Side-chain choices in a minibinder against a Nocardia recombinase protein

The target was a resolvase/invertase-type recombinase catalytic domain-containing protein from Nocardia.

Target sequence: MKPPAIGYLRRDISGVAQSWDETQIRSLAERLGYRFTKTVVFSNRTTDPIGRLLDVVATTEAVAVVIPDLTHLDPDLPDALLARCDIITVSPEVVHPRTIPALPA

Starting binder: SAELERYAAAFRENRRDLLTSPVIARQIGDNFYFIAKINGVERLYEWPKGGRLTVLPKPFASREEAEEVLAALAAA

All structures and outcomes described here were predicted by a model, and none was tested in the laboratory.

1. Mutating binder Val55 to Phe made the variant less likely to bind, by the model, than the starting design, which remained the baseline. This loop valine had rested against target Val95 and Pro97. With phenylalanine the binder could not be placed reliably, perhaps because the ring was too bulky for that nonpolar patch.

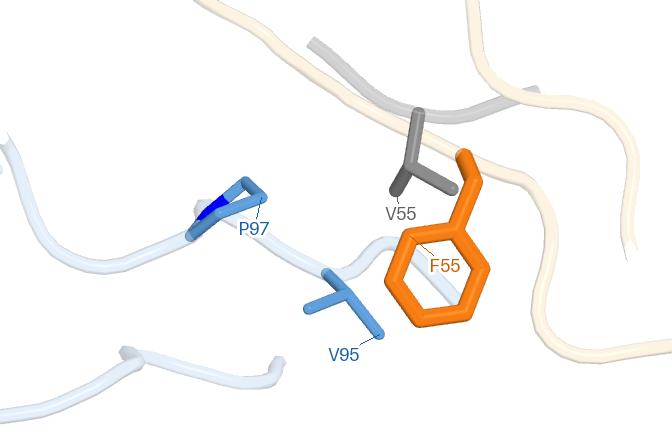
Binder Val55 to Phe beside target Val95 and Pro97, with the old side chain gray, the new one orange and target residues blue. In every panel, a dashed line is a polar contact in that particular model; some don't hold up in repeat predictions, and the text doesn't count them.

2. Binder Tyr7 to Ile, in the first helix, lowered the predicted chance of binding and was dropped. Tyrosine had lain against target Leu103, whereas the variant had no dependable binding position. Isoleucine may have lacked the reach and broad face of the ring.

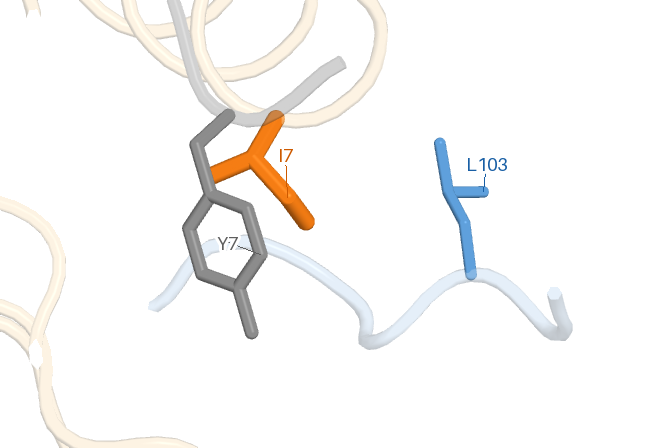
Binder Tyr7 to Ile, shown with target Leu103.

3. With binder Pro59 changed to Arg, the model judged binding far more likely. The loop proline had made no lasting target contact, but arginine formed a salt bridge with target Glu93, and binder Tyr45 came to rest on target Pro97. These gains apparently outweighed any repulsion from the nearby target Arg31. This variant became the baseline.

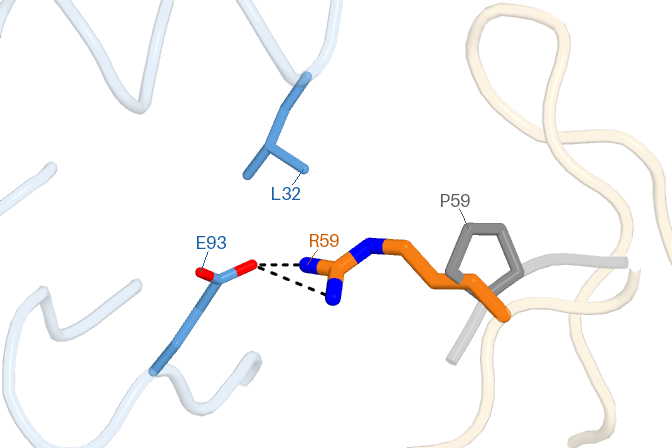
Binder Pro59 to Arg near target Leu32 and Glu93.

4. Binder Asn14 to Asp left the design far less likely to bind, by the model, and was discarded. From the first helix, asparagine had hydrogen-bonded to the backbone of target Arg98 and touched target Ile100. The variant gave no trustworthy complex. Aspartate is similar in size, so its charge or its inability to donate a side-chain hydrogen bond was a plausible cause.

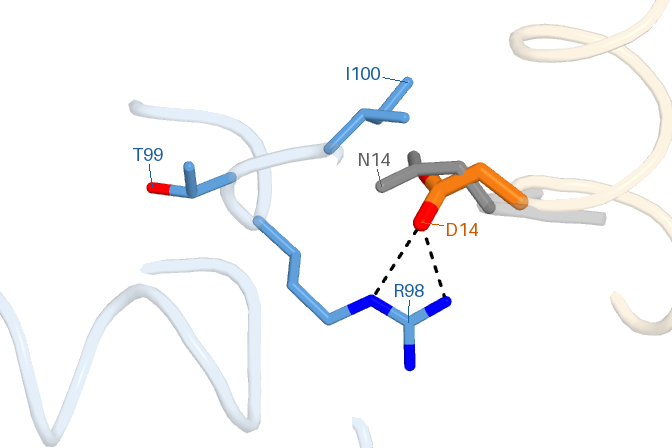
Binder Asn14 to Asp alongside target Arg98, Thr99 and Ile100.

5. Two binder mutations, Asn14 to Tyr and Leu18 to Ala, together reduced the predicted likelihood of binding sharply. Asn14 had engaged target Arg98 and Ile100, while Leu18, in a loop, had covered target Pro3. The new arrangement was uncertain, and the two effects could not be separated. Neither mutation was kept.

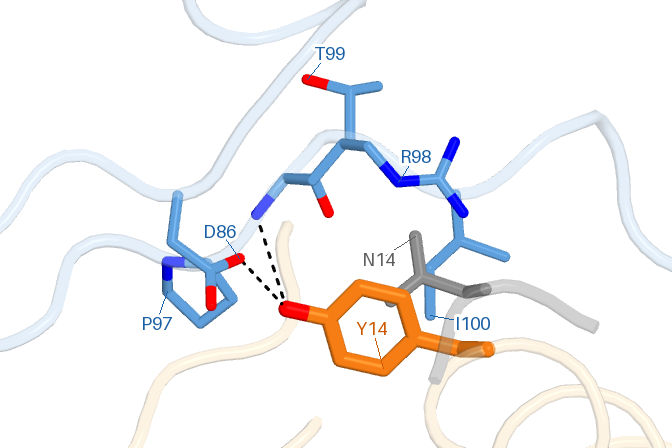
Binder Asn14 to Tyr with target Asp86 and Pro97 through Ile100.

6. Binder Leu18 to Thr, paired with Leu73 to Ile, gave a variant that the model found more likely to bind. The smaller, more polar threonine still touched target Pro3, and position 73, in the second helix, had no stable target contact before or after. Binder Tyr7 moved from target Leu103 to Pro104, which binder Trp47 also reached. Binder Asn39 shifted its packing from target Leu32 to Pro3, and binder Tyr45 left target Pro97. Neither mutation could be credited alone, and both entered the baseline.

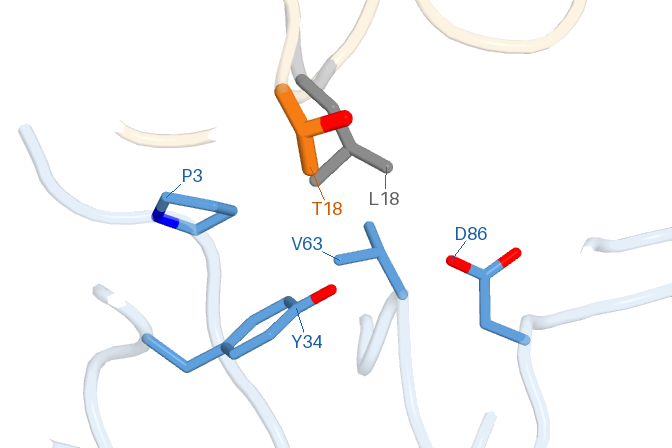
Binder Leu18 to Thr among target Pro3, Tyr34, Val63 and Asp86.

7. After binder Thr18 to Ile and Lys58 to Pro, predicted binding was far less likely. Isoleucine kept target Pro3 and added Val63, and proline met target Glu93 where lysine had had no steady partner. Packing also grew elsewhere, but binder Asn14 lost a hydrogen bond to the target Arg98 backbone, and binder Asp17 lost target Val63. Those losses may have mattered more than the added packing. The baseline stood.

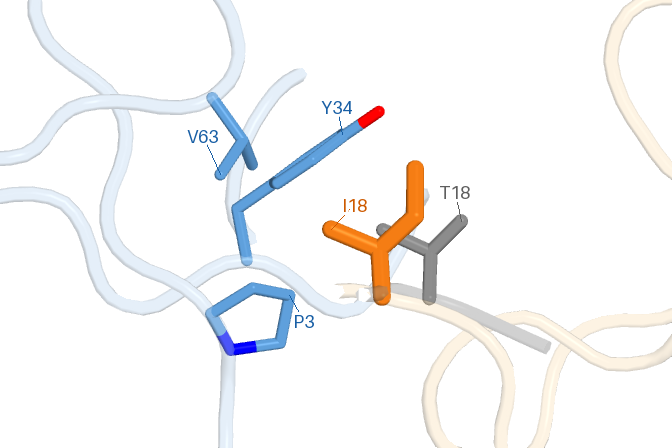
Binder Thr18 to Ile with target Pro3, Tyr34 and Val63.

8. Binder Pro57 to Val made binding much less likely in the model, so proline stayed. It had only grazed target Glu93, and valine made no consistent contact. Among several rearrangements, binder Arg15 approached the like-charged target Arg98, and contacts with target Val63 and Pro104 disappeared. Proline restricts the backbone, so its value may have lain in shaping the loop.

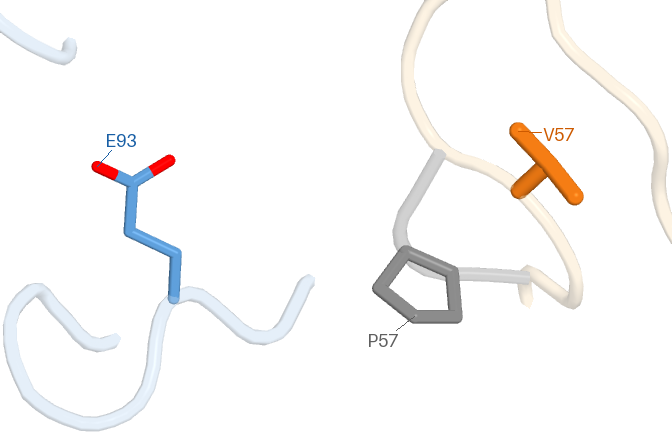
Binder Pro57 to Val next to target Glu93.

9. Changing binder Asn31 to Asp left the modelled likelihood of binding about the same. Neither residue, on the second strand, held on to the target, which probably explained why the added charge was tolerated. The baseline kept asparagine.

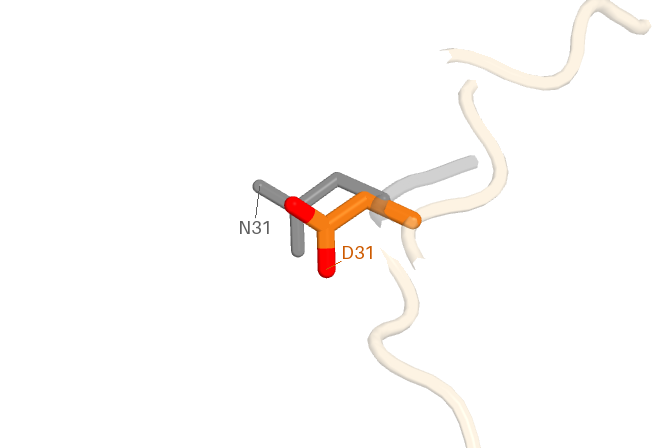
Binder Asn31 to Asp, with no target residue near enough to draw.

10. Binder Pro57 to Thr was far less likely to bind, by the model, and was set aside. The faint contact with target Glu93 vanished, too small a change to explain the result. As with valine, losing proline's backbone constraint was a possible reason.

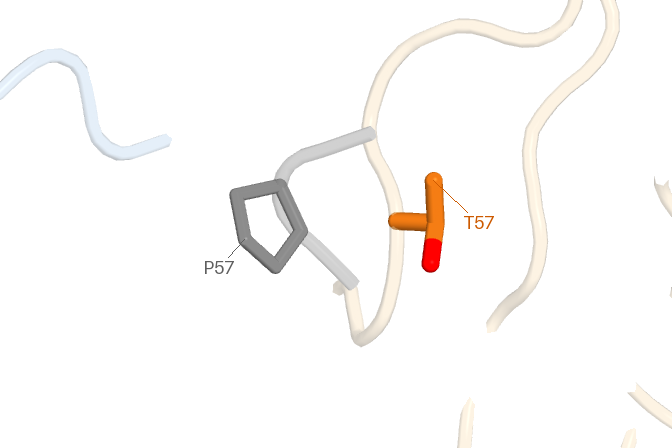
Binder Pro57 to Thr, with the old binder overlaid on the new pose and no target residue close enough to show.

11. Combining binder Asn14 to His with Asp17 to Pro cut the predicted chance of binding greatly. Histidine preserved asparagine's contacts and added a hydrogen bond and packing with target Arg98. Asp17 had leaned on target Val63, whereas proline only brushed that residue and target Pro3. The binder shifted, its Tyr7 and Trp47 leaving target Pro104 and its Leu53 leaving target Pro97. A local gain seemed to come with a poorer overall fit, and the pair was dropped.

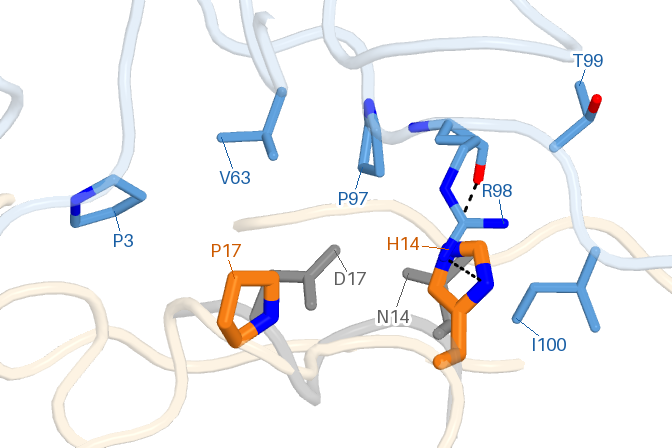
Binder Asn14 to His and Asp17 to Pro, with target Pro3, Val63 and Pro97 through Ile100.

12. When binder Arg15 was mutated to Trp, the model rated binding far less likely. Arginine, in the first helix, had formed a salt bridge with target Asp86, which a bulky neutral ring could not reproduce. That loss may have been why no reliable complex emerged. Arginine was retained.

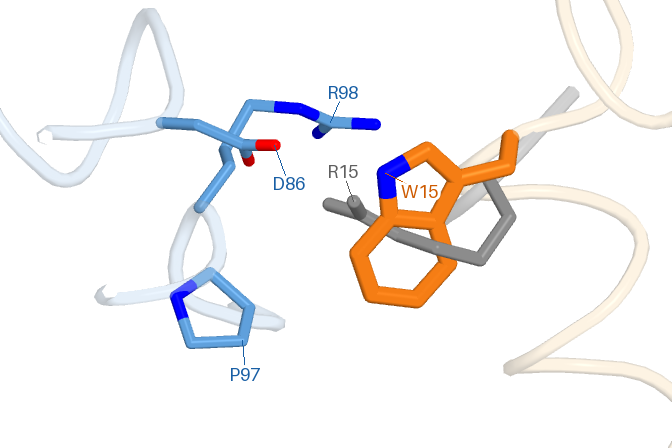
Binder Arg15 to Trp, overlaid on the earlier design's pose, with target Asp86, Pro97 and Arg98.

13. The variant carrying binder Asn39 to Leu and Val55 to Phe was much less likely to bind, according to the model. Asn39, in a loop, had touched target Pro3 and Gly33 and hydrogen-bonded to the target Leu32 backbone, while Val55 had met target Val95. The new placement was unresolved. Leucine's side chain cannot hydrogen-bond, but Phe55 had already been unfavorable alone, so either could have contributed. Both were discarded.

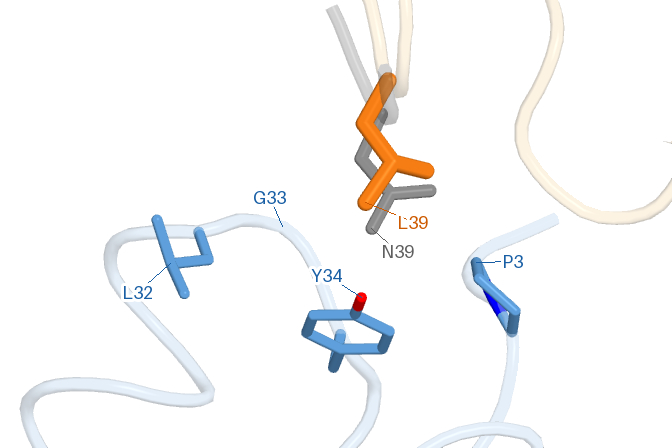
Binder Asn39 to Leu beside target Pro3, Leu32, Gly33 and Tyr34.

14. Binder Asn39 to His brought a steep fall in the predicted likelihood of binding and was not adopted. The model found no convincing position for this variant. Although histidine can hydrogen-bond, its larger ring may not have fitted where the amide had met the target backbone at Leu32 and Gly33.

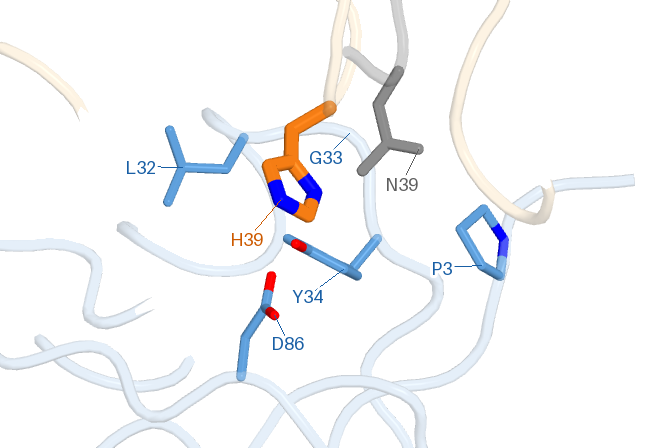
Binder Asn39 to His, superimposed on the earlier design's pose, with target Pro3, Leu32, Gly33, Tyr34 and Asp86.

15. Binder Val41 to Ile, on the third strand, made binding more likely by the model. Valine had scarcely reached target Arg31, whereas isoleucine settled against target Leu32, suggesting that the extra carbon improved the hydrophobic fit. Binder Arg59 also met that leucine, and binder Tyr7 returned to target Leu103 as it and binder Trp47 left target Pro104. Ile41 joined the baseline.

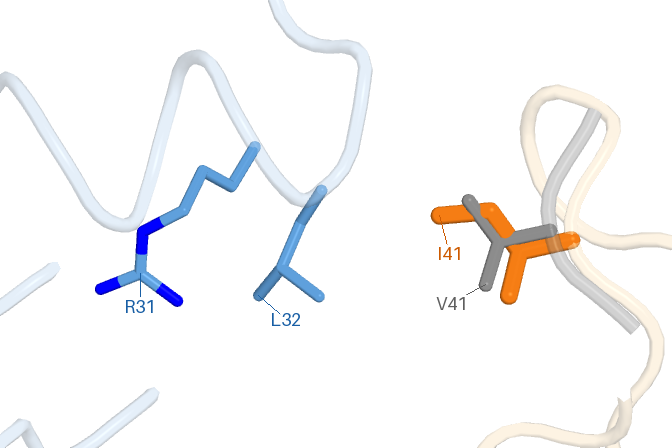
Binder Val41 to Ile near target Arg31 and Leu32.

16. With binder Arg6 changed to Ala, predicted binding was about as likely as before, and the baseline was unchanged. From the first helix, arginine had merely skimmed target Leu103, Pro104 and Ala105. Alanine made no persistent contact, so those light touches appeared dispensable.

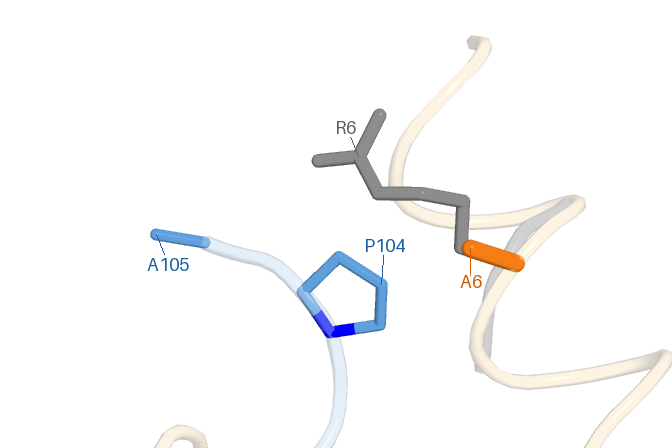
Binder Arg6 to Ala with target Pro104 and Ala105.

17. Binder Asn14 to Tyr, on its own, was far less likely to bind in the model and was not kept. The ring lay against target Arg98, Ile100 and Pro101, but the hydrogen bonds to Arg98 were gone. Binder Leu53 lost target Ile100, while binder Tyr45 gained target Pro97. Added packing seemed a poor substitute for asparagine's compact polar fit.

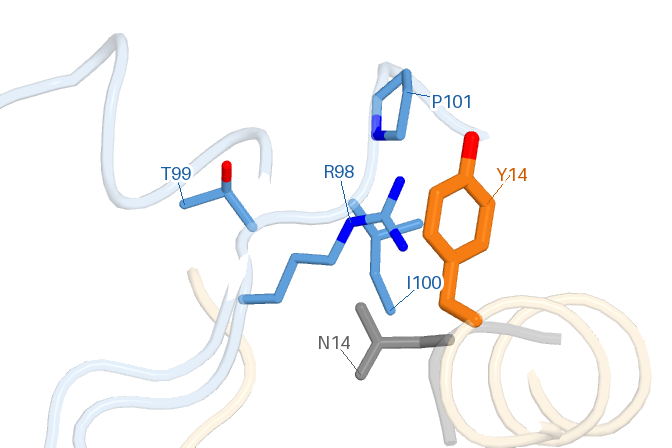
Binder Asn14 to Tyr alongside target Arg98, Thr99, Ile100 and Pro101.

The best design carried Leu18 to Thr, Val41 to Ile, Pro59 to Arg and Leu73 to Ile. By the model, it was far more likely to bind than the starting design, and its interface was predicted with confidence.

Final binder: SAELERYAAAFRENRRDTLTSPVIARQIGDNFYFIAKINGIERLYEWPKGGRLTVLPKRFASREEAEEVLAAIAAA

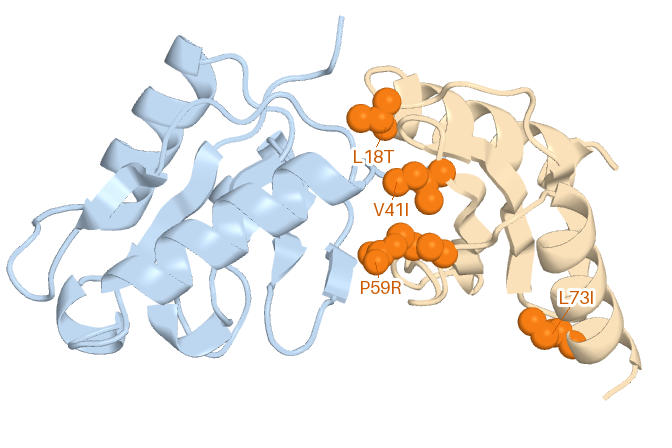
The whole final complex, with the target pale blue, the binder pale orange and side chains that differ from the start as orange spheres.

Against this target, the predictions favored arginines at binder positions 15 and 59, paired with target Asp86 and Glu93, and asparagines at binder positions 14 and 39, bonded to the target backbone at Arg98 and Leu32. Around these polar contacts they favored nonpolar packing: binder Ile41 on target Leu32, a compact binder Val55 on target Val95, and an aromatic binder Tyr7 on target Leu103. Binder Trp47 and Leu53, never varied, together covered target Pro97, Ile100 and Leu103. Binder Asp17 and Thr18 met target Val63 and Pro3, though neither position was varied alone.

The predictions argued against acidic or ring-bearing replacements for binder Asn14, larger residues at binder positions 39 and 55, and giving up binder Arg15 or Pro57, even though that proline hardly touched the target. Extra packing was not favored when it came with the loss of hydrogen bonds to the target backbone.